The target is a DUF190 domain-containing protein from Caulobacteraceae.

Target sequence: MVAPGSAVLLRIYTDEDALHGAEALAAVIVKRAREAQLAGATVLRGSLGYGHSTRLHTHRPFRLDDNMPVVIEIVDDDAPLRAFVDTLGEFHDIGLITFEKVEVVRYGNQTS

Starting binder sequence: MNLLELAEQFKMIPVFKIEEEDKYIDYYFKGYNKKGEPVEVSLVVPKGKESNPKVLRLARRVLERLARRVAQ

Co-folded model of the target and the binder:
């Protein structure tokens, strides 16, 4: 459980279409984070979004949906997060992983 | 261009670099944002992707956010 004050934000950037076996890579990573008992994980899609609709009304003769980055965000203490990242070395479609210090203002489960 | 050269553009100083077998390379940087506040970030890349253009583009976005971070 993350203590109040300082914590670490782990971000894992993957391609939206990345897979591990038959599963989406992001889903596999979230499952492993839960198995590692990390405090919580949130999956965010990349940069395209509209408040009321995310549909793009463009005609495309083929799929031009770029592999937009999917970002998995996990907040926990530094050591558990680094141990978790050590388990991800086998994944070839992870583009970038970042650790940033953050301040936690709520304990335990976060509600959006 | 590589990740160290990119970080230098944002005046982020490399503090250390950790290589874990054949898994990843962790680059730890410290610097200051526009308000003069200290910022730090670990940029962890899979081995072999240290100069990958997509990785560098993502890293640039992260560094830009950290360097330009203001209360907004």
């Amino acid at each position: 459980m993350v203590a109040p004050g300082s914590a670490v934000l782990l971000r894992i950037y993957t391609d939206e279409d990345a897979l591990h076996g038959a599963e989406a890579l992001a889903a596999v990573i979230v499952k492993r984070a839960r198995e590692a008992q990390l405090a919580g994980a949130t999956v965010l899609r990349g940069s395209l979004g509209y408040g009321h609709s995310t549909r793009l009304h463009t005609h495309r003769p083929f799929r031009l949906d770029d592999n937009m980055p999917v970002v998995i965000e996990i907040v926990d203490d530094d050591a558990p997060l680094r141990a978790f990242v050590d388990t991800l070395g086998e994944f070839h479609d992870i583009g970038l992983i970042t650790f940033e210090k953050v301040e936690v203002v709520r304990y335990g489960n976060q509600t959006s | 261009m590589n990740l160290l050269e990119l970080a230098e553009q944002f005046k982020m100083i490399p503090v250390f670099k950790i290589e874990e077998e054949d898994k990843y390379i962790d680059y730890y940087f410290k610097g200051y944002n526009k308000k003069g506040e200290p910022v730090e970030v670990s940029l962890v890349v899979p081995k072999g992707k240290e100069s990958n253009p997509k990785v560098l583009r993502l890293a640039r976005r992260v560094l830009e956010r950290l360097a330009r971070r203001v209360a907004q």

All structures and binding outcomes described here are computed predictions, and none has been measured.

## Candidate 1: position 66

The edit is L to Q at position 66, in the binder's second helix, where the leucine only grazes target E100. The candidate is expected to be a far weaker binder than the starting design and is dropped. It cannot be placed on the target with confidence, and the leucine's marginal contact does not explain so large a loss.

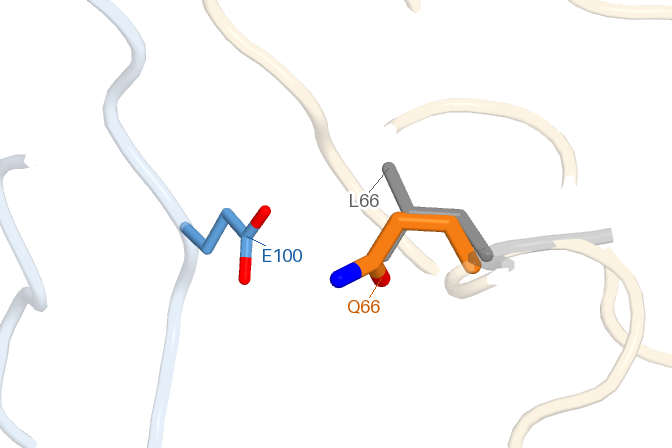
L to Q at binder position 66 beside target E100, with the old side chain in gray, the new one in orange and the target residue in blue. Dashes in these pictures mark polar contacts in a single prediction; a bond that most other predictions lack is treated as absent in the text.

## Candidate 2: position 20

In the binder's first strand, E to R at position 20 replaces a glutamate lying near another negative charge, target D86. This is expected to be a stronger binder and becomes the best design so far. The arginine forms a salt bridge with target D86 and rests against target R82, despite their shared charge. With binder E21 next door, giving D86 a positive partner probably outweighs that repulsion.

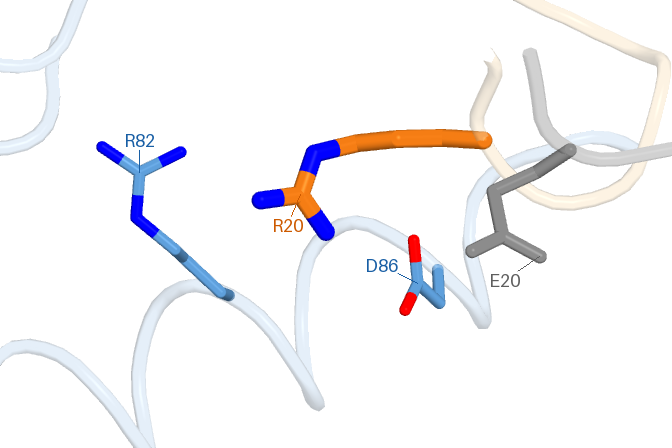
E to R at binder position 20, with target R82 and D86.

## Candidate 3: position 65

The edit R to V at position 65 removes a second-helix arginine that forms a salt bridge with target E100 while sitting near target R11. A weaker binder is expected, so the arginine stays. Valine makes no lasting contact with the target, which suggests that the long, charged side chain is worth more than relief from repulsion by R11.

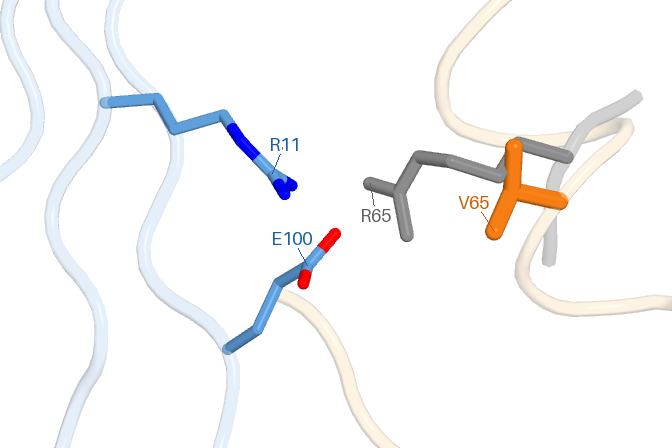
R to V at binder position 65, with target R11 and E100.

## Candidate 4: position 58

In the same helix, L to A at position 58 trims a leucine that lies against target Y13, G95 and L96. The candidate is expected to bind about as well as the best design so far and is not kept. Alanine only brushes target Y13, M68 and L96, so the leucine's packing seems to contribute less than its place in the interface would suggest.

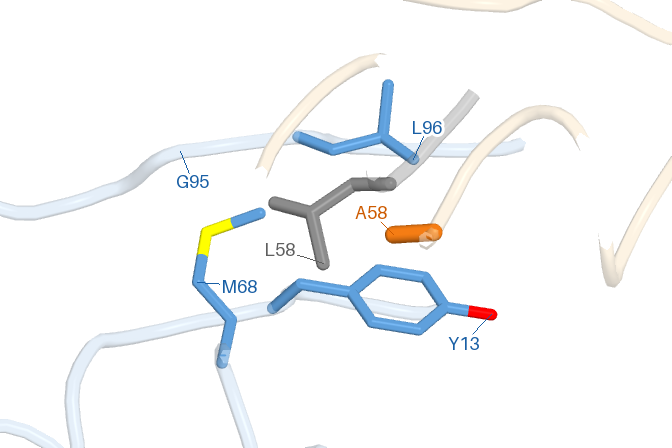
L to A at binder position 58, with target Y13, M68, G95 and L96.

## Candidate 5: position 21

The edit E to K at position 21 reverses the charge of a binder loop residue that has no consistent contact with the target. The result is expected to be a stronger binder, and the best design so far now carries both R20 and K21. The lysine settles against target D86, an acidic residue that plausibly prefers it to glutamate. Farther away, binder R65 trades its salt bridge with target E100 for a hydrogen bond to target Y13.

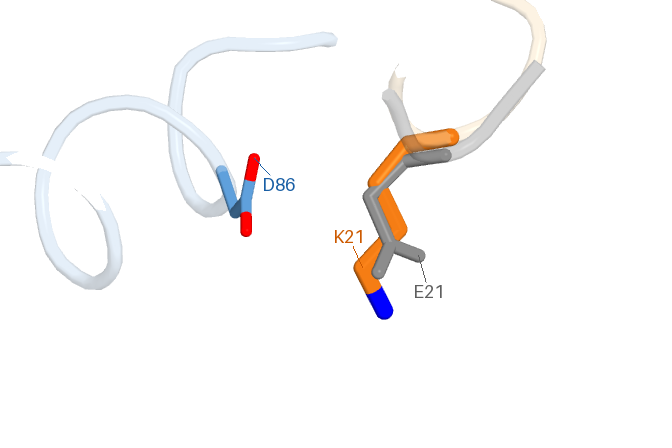
E to K at binder position 21, with target D86.

## Candidate 6: position 43

The binder's third strand pairs with a target strand through backbone hydrogen bonds. Within it, L to F at position 43 enlarges a side chain that touches target T98. This candidate is expected to be a weaker binder and is set aside. The ring reaches target L96 as well as T98, but binder Y24 loses contact with target I97, binder V62 leaves target T98, and binder R65 loses its hydrogen bond to target Y13. The extra bulk may push the neighboring surfaces apart.

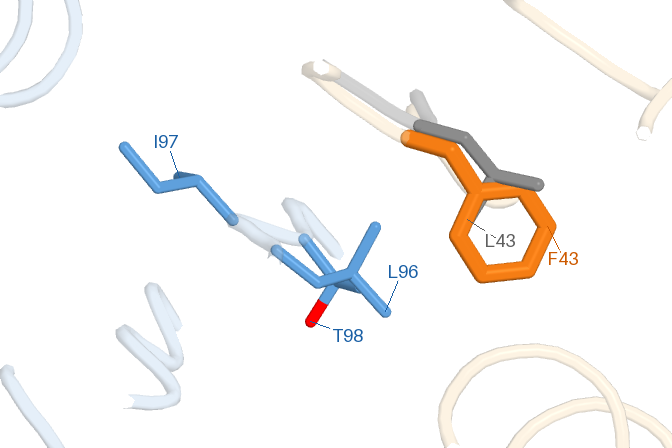
L to F at binder position 43, with target L96, I97 and T98.

## Candidate 7: position 20

With binder K21 in place, R to E at position 20 restores the starting residue. The outgoing arginine has a salt bridge with target D86 and lies close to target R82. The candidate is expected to be a stronger binder and takes over as the best design so far.

The glutamate has no persistent target contact, but binder K21 now forms a salt bridge with target D86 in place of simple packing. Binder Y28 meets target R82 and binder E40 gains a backbone hydrogen bond with target K101, while binder R65 loses its bond to target Y13. One positive partner for D86 appears to be enough, and once the lysine can supply it, an arginine near target R82 may be mostly a cost.

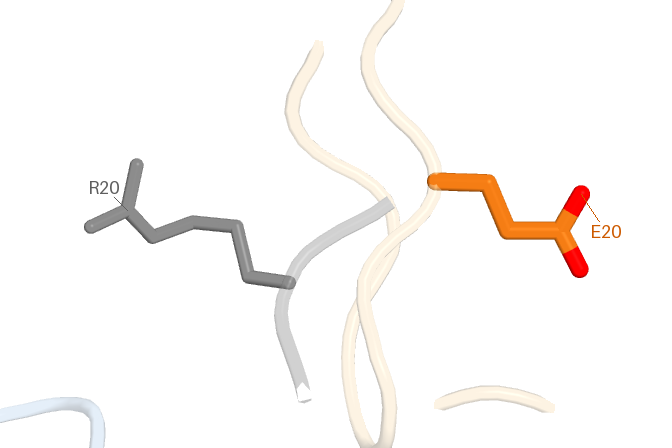
R to E at binder position 20, with the old binder laid onto the new pose and no target residue near enough to draw.

## Candidate 8: position 41

In the third strand, V to R at position 41 replaces a valine resting against target E100. The expectation is a weaker binder, and the edit is discarded. Arginine keeps that contact and adds a salt bridge to E100. However, binder E40 loses its backbone hydrogen bond and packing with target K101, and the bridge from binder K21 to target D86 disappears. The new charge pair seems to come at the expense of the strand pairing beside it.

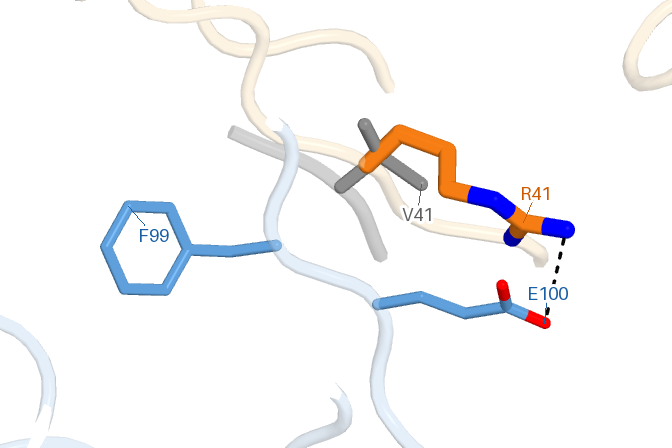
V to R at binder position 41, with target F99 and E100.

## Candidate 9: position 41

The edit V to F at position 41 puts a ring in place of the same valine next to target E100. Predicted binding is essentially unchanged, and valine is retained. Phenylalanine also lies against E100, with no contacts lost elsewhere, so size alone is unlikely to explain the result with arginine.

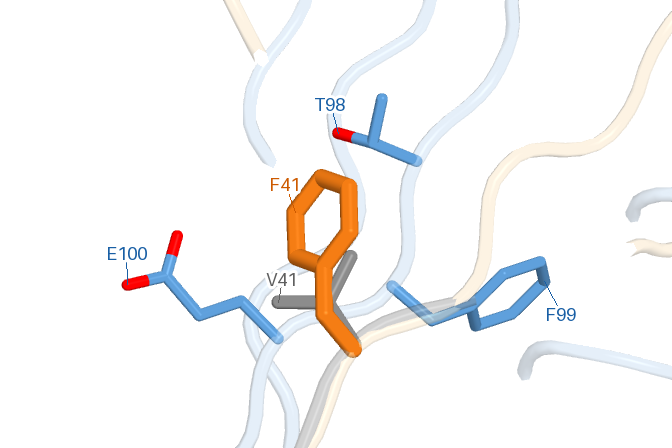
V to F at binder position 41, with target T98, F99 and E100.

## Candidate 10: position 24

In the second strand, Y to F at position 24 removes a hydroxyl group. The tyrosine sits against target V85, G89 and I97 and hydrogen bonds to the backbone of target L88. The candidate is expected to be a comparable binder and is not carried forward. Phenylalanine touches target L88, G89 and I97, suggesting that the ring can do the job without the hydrogen bond.

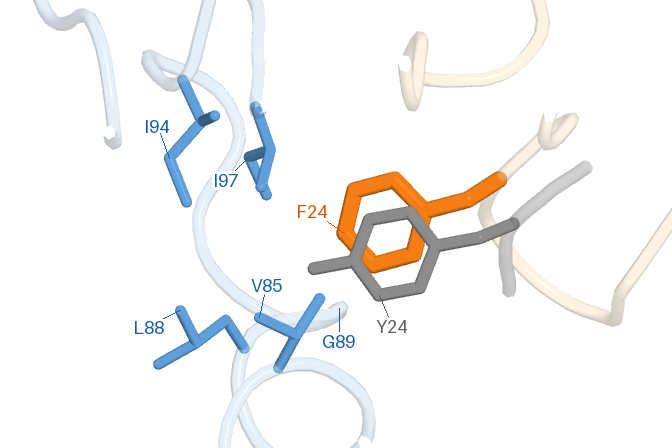
Y to F at binder position 24, with target V85, L88, G89, I94 and I97.

## Candidate 11: position 66

The edit L to Q at position 66 is now made in the best design so far, where this helix leucine rests against target E100. It is expected to give neither a stronger nor a weaker binder, so leucine remains. Glutamine hydrogen bonds to E100, while binder V41 loses contact with that residue and binder E40 loses its backbone bond and packing with target K101. These changes may roughly cancel. This sequence differs from candidate 1 only by binder K21, which may steady the complex enough to tolerate the glutamine.

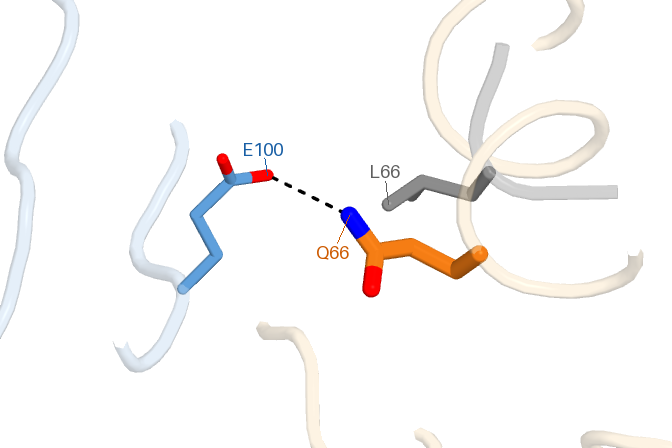
L to Q at binder position 66, with target E100.

## Candidate 12: position 54

In the second helix, K to E at position 54 reverses the charge of a lysine that forms a salt bridge with target D15. About the same binding strength is expected, and the edit is not adopted. The glutamate finds no regular partner on the target. The original bridge probably adds little, as is common for charge pairs that water can reach.

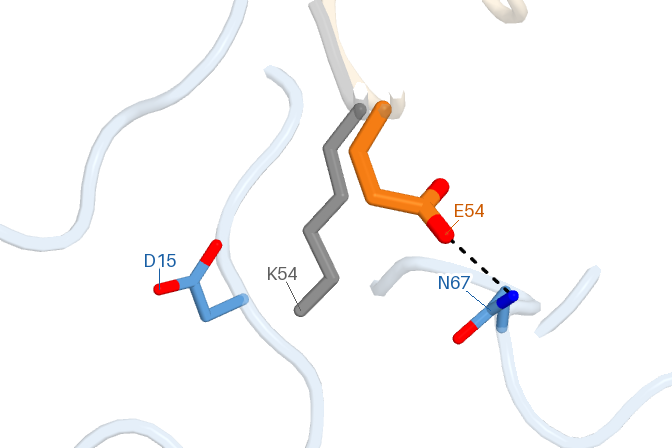
K to E at binder position 54, with target D15 and N67.

## Candidate 13: position 51

The edit S to A at position 51 changes a binder loop serine with no sustained target contact. This is expected to be an equivalent binder, and serine stays. Alanine does not engage the target either, which likely explains why the swap matters so little.

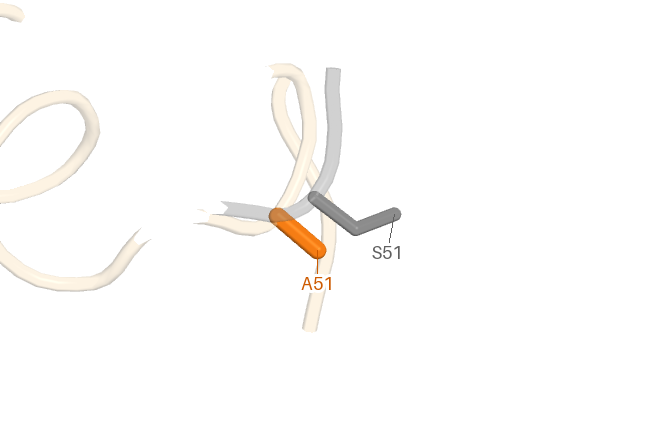
S to A at binder position 51, with no target residue near enough to draw.

## Candidate 14: position 46

In the third strand, P to D at position 46 replaces a proline nestled against target G95. The candidate is expected to be a weaker binder than the best design so far and is dropped. Aspartate makes only glancing contact with target F91 and I94. Binder R61 gains contact with target M68, but binder Y24 loses its hold on target L88 and G89, and binder K21 loses its bridge to target D86. A charge probably suits this largely nonpolar patch poorly, and proline's rigidity may also matter.

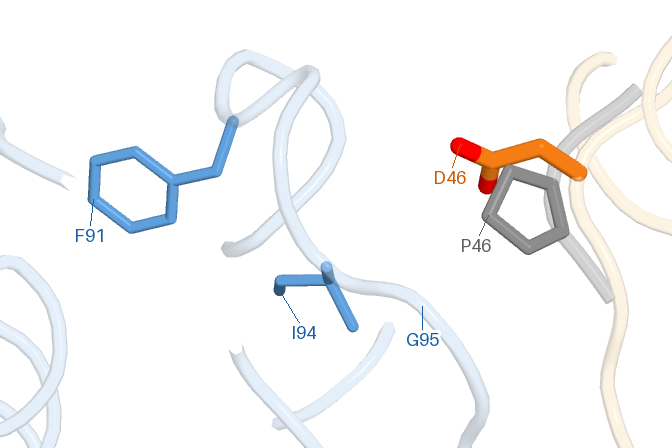
P to D at binder position 46, with target F91, I94 and G95.

## Candidate 15: position 42

The edit S to A at position 42 alters a third-strand serine that hydrogen bonds to target R82 and meets target F99 through both packing and a backbone hydrogen bond. A binder of similar strength is expected, so the serine is kept. Alanine preserves both interactions with F99 and gives up only the bond to R82, which therefore looks dispensable.

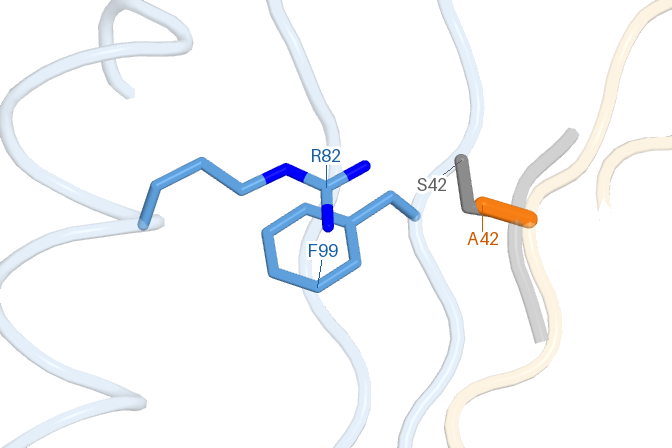
S to A at binder position 42, with target R82 and F99.

## Candidate 16: position 69

Near the end of the second helix, R to G at position 69 removes a side chain that forms a salt bridge with target E100. Expected binding stays about level, and the best design so far is unchanged. Glycine makes no stable target contact. The bridge may be redundant, since binder R65 also pairs with target E100.

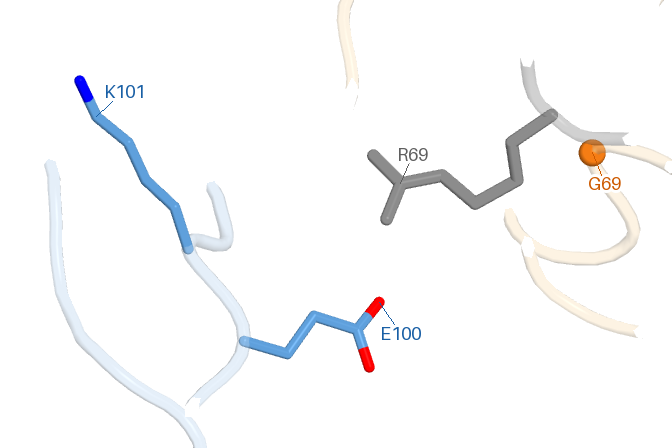
R to G at binder position 69, with target E100 and K101.

## The best design and what the predictions favor

Candidate 7 is the best design overall and is expected to be a far stronger binder than the start, with a confidently predicted interface. Its only net edit is E to K at position 21.

Final binder sequence: MNLLELAEQFKMIPVFKIEEKDKYIDYYFKGYNKKGEPVEVSLVVPKGKESNPKVLRLARRVLERLARRVAQ

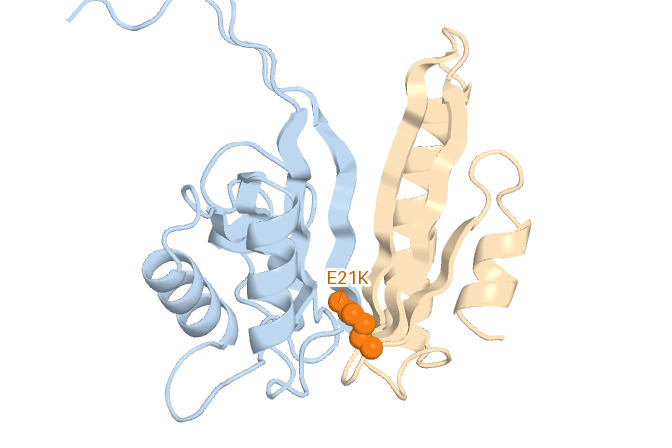
The whole final complex, with the target in pale blue, the binder in pale orange and the side chain from E to K at position 21 as orange spheres.

The predictions favor a binder whose third strand pairs with the target's, through backbone hydrogen bonds from binder E40, S42 and V44 to target K101, F99 and I97, respectively. Along this binder strand, position 41 accepts valine or phenylalanine, 42 accepts serine or alanine, 43 prefers leucine to phenylalanine, and 46 prefers proline to aspartate. Beside it, either tyrosine or phenylalanine at binder position 24 covers target G89 and I97.

They also favor a single positive partner for target D86, best supplied among these variants by lysine at binder position 21 with glutamate at 20. On the binder's helix, arginine is preferred to valine at position 65, near target E100. Binder K54, L58 and R69 each tolerate the one replacement tried, whereas L66 tolerates glutamine only in the design carrying K21.

The changes to avoid are like charges at both binder positions 20 and 21, an acid at 46, and side chains that gain a local contact while disturbing others, as arginine at 41 and phenylalanine at 43 are predicted to do.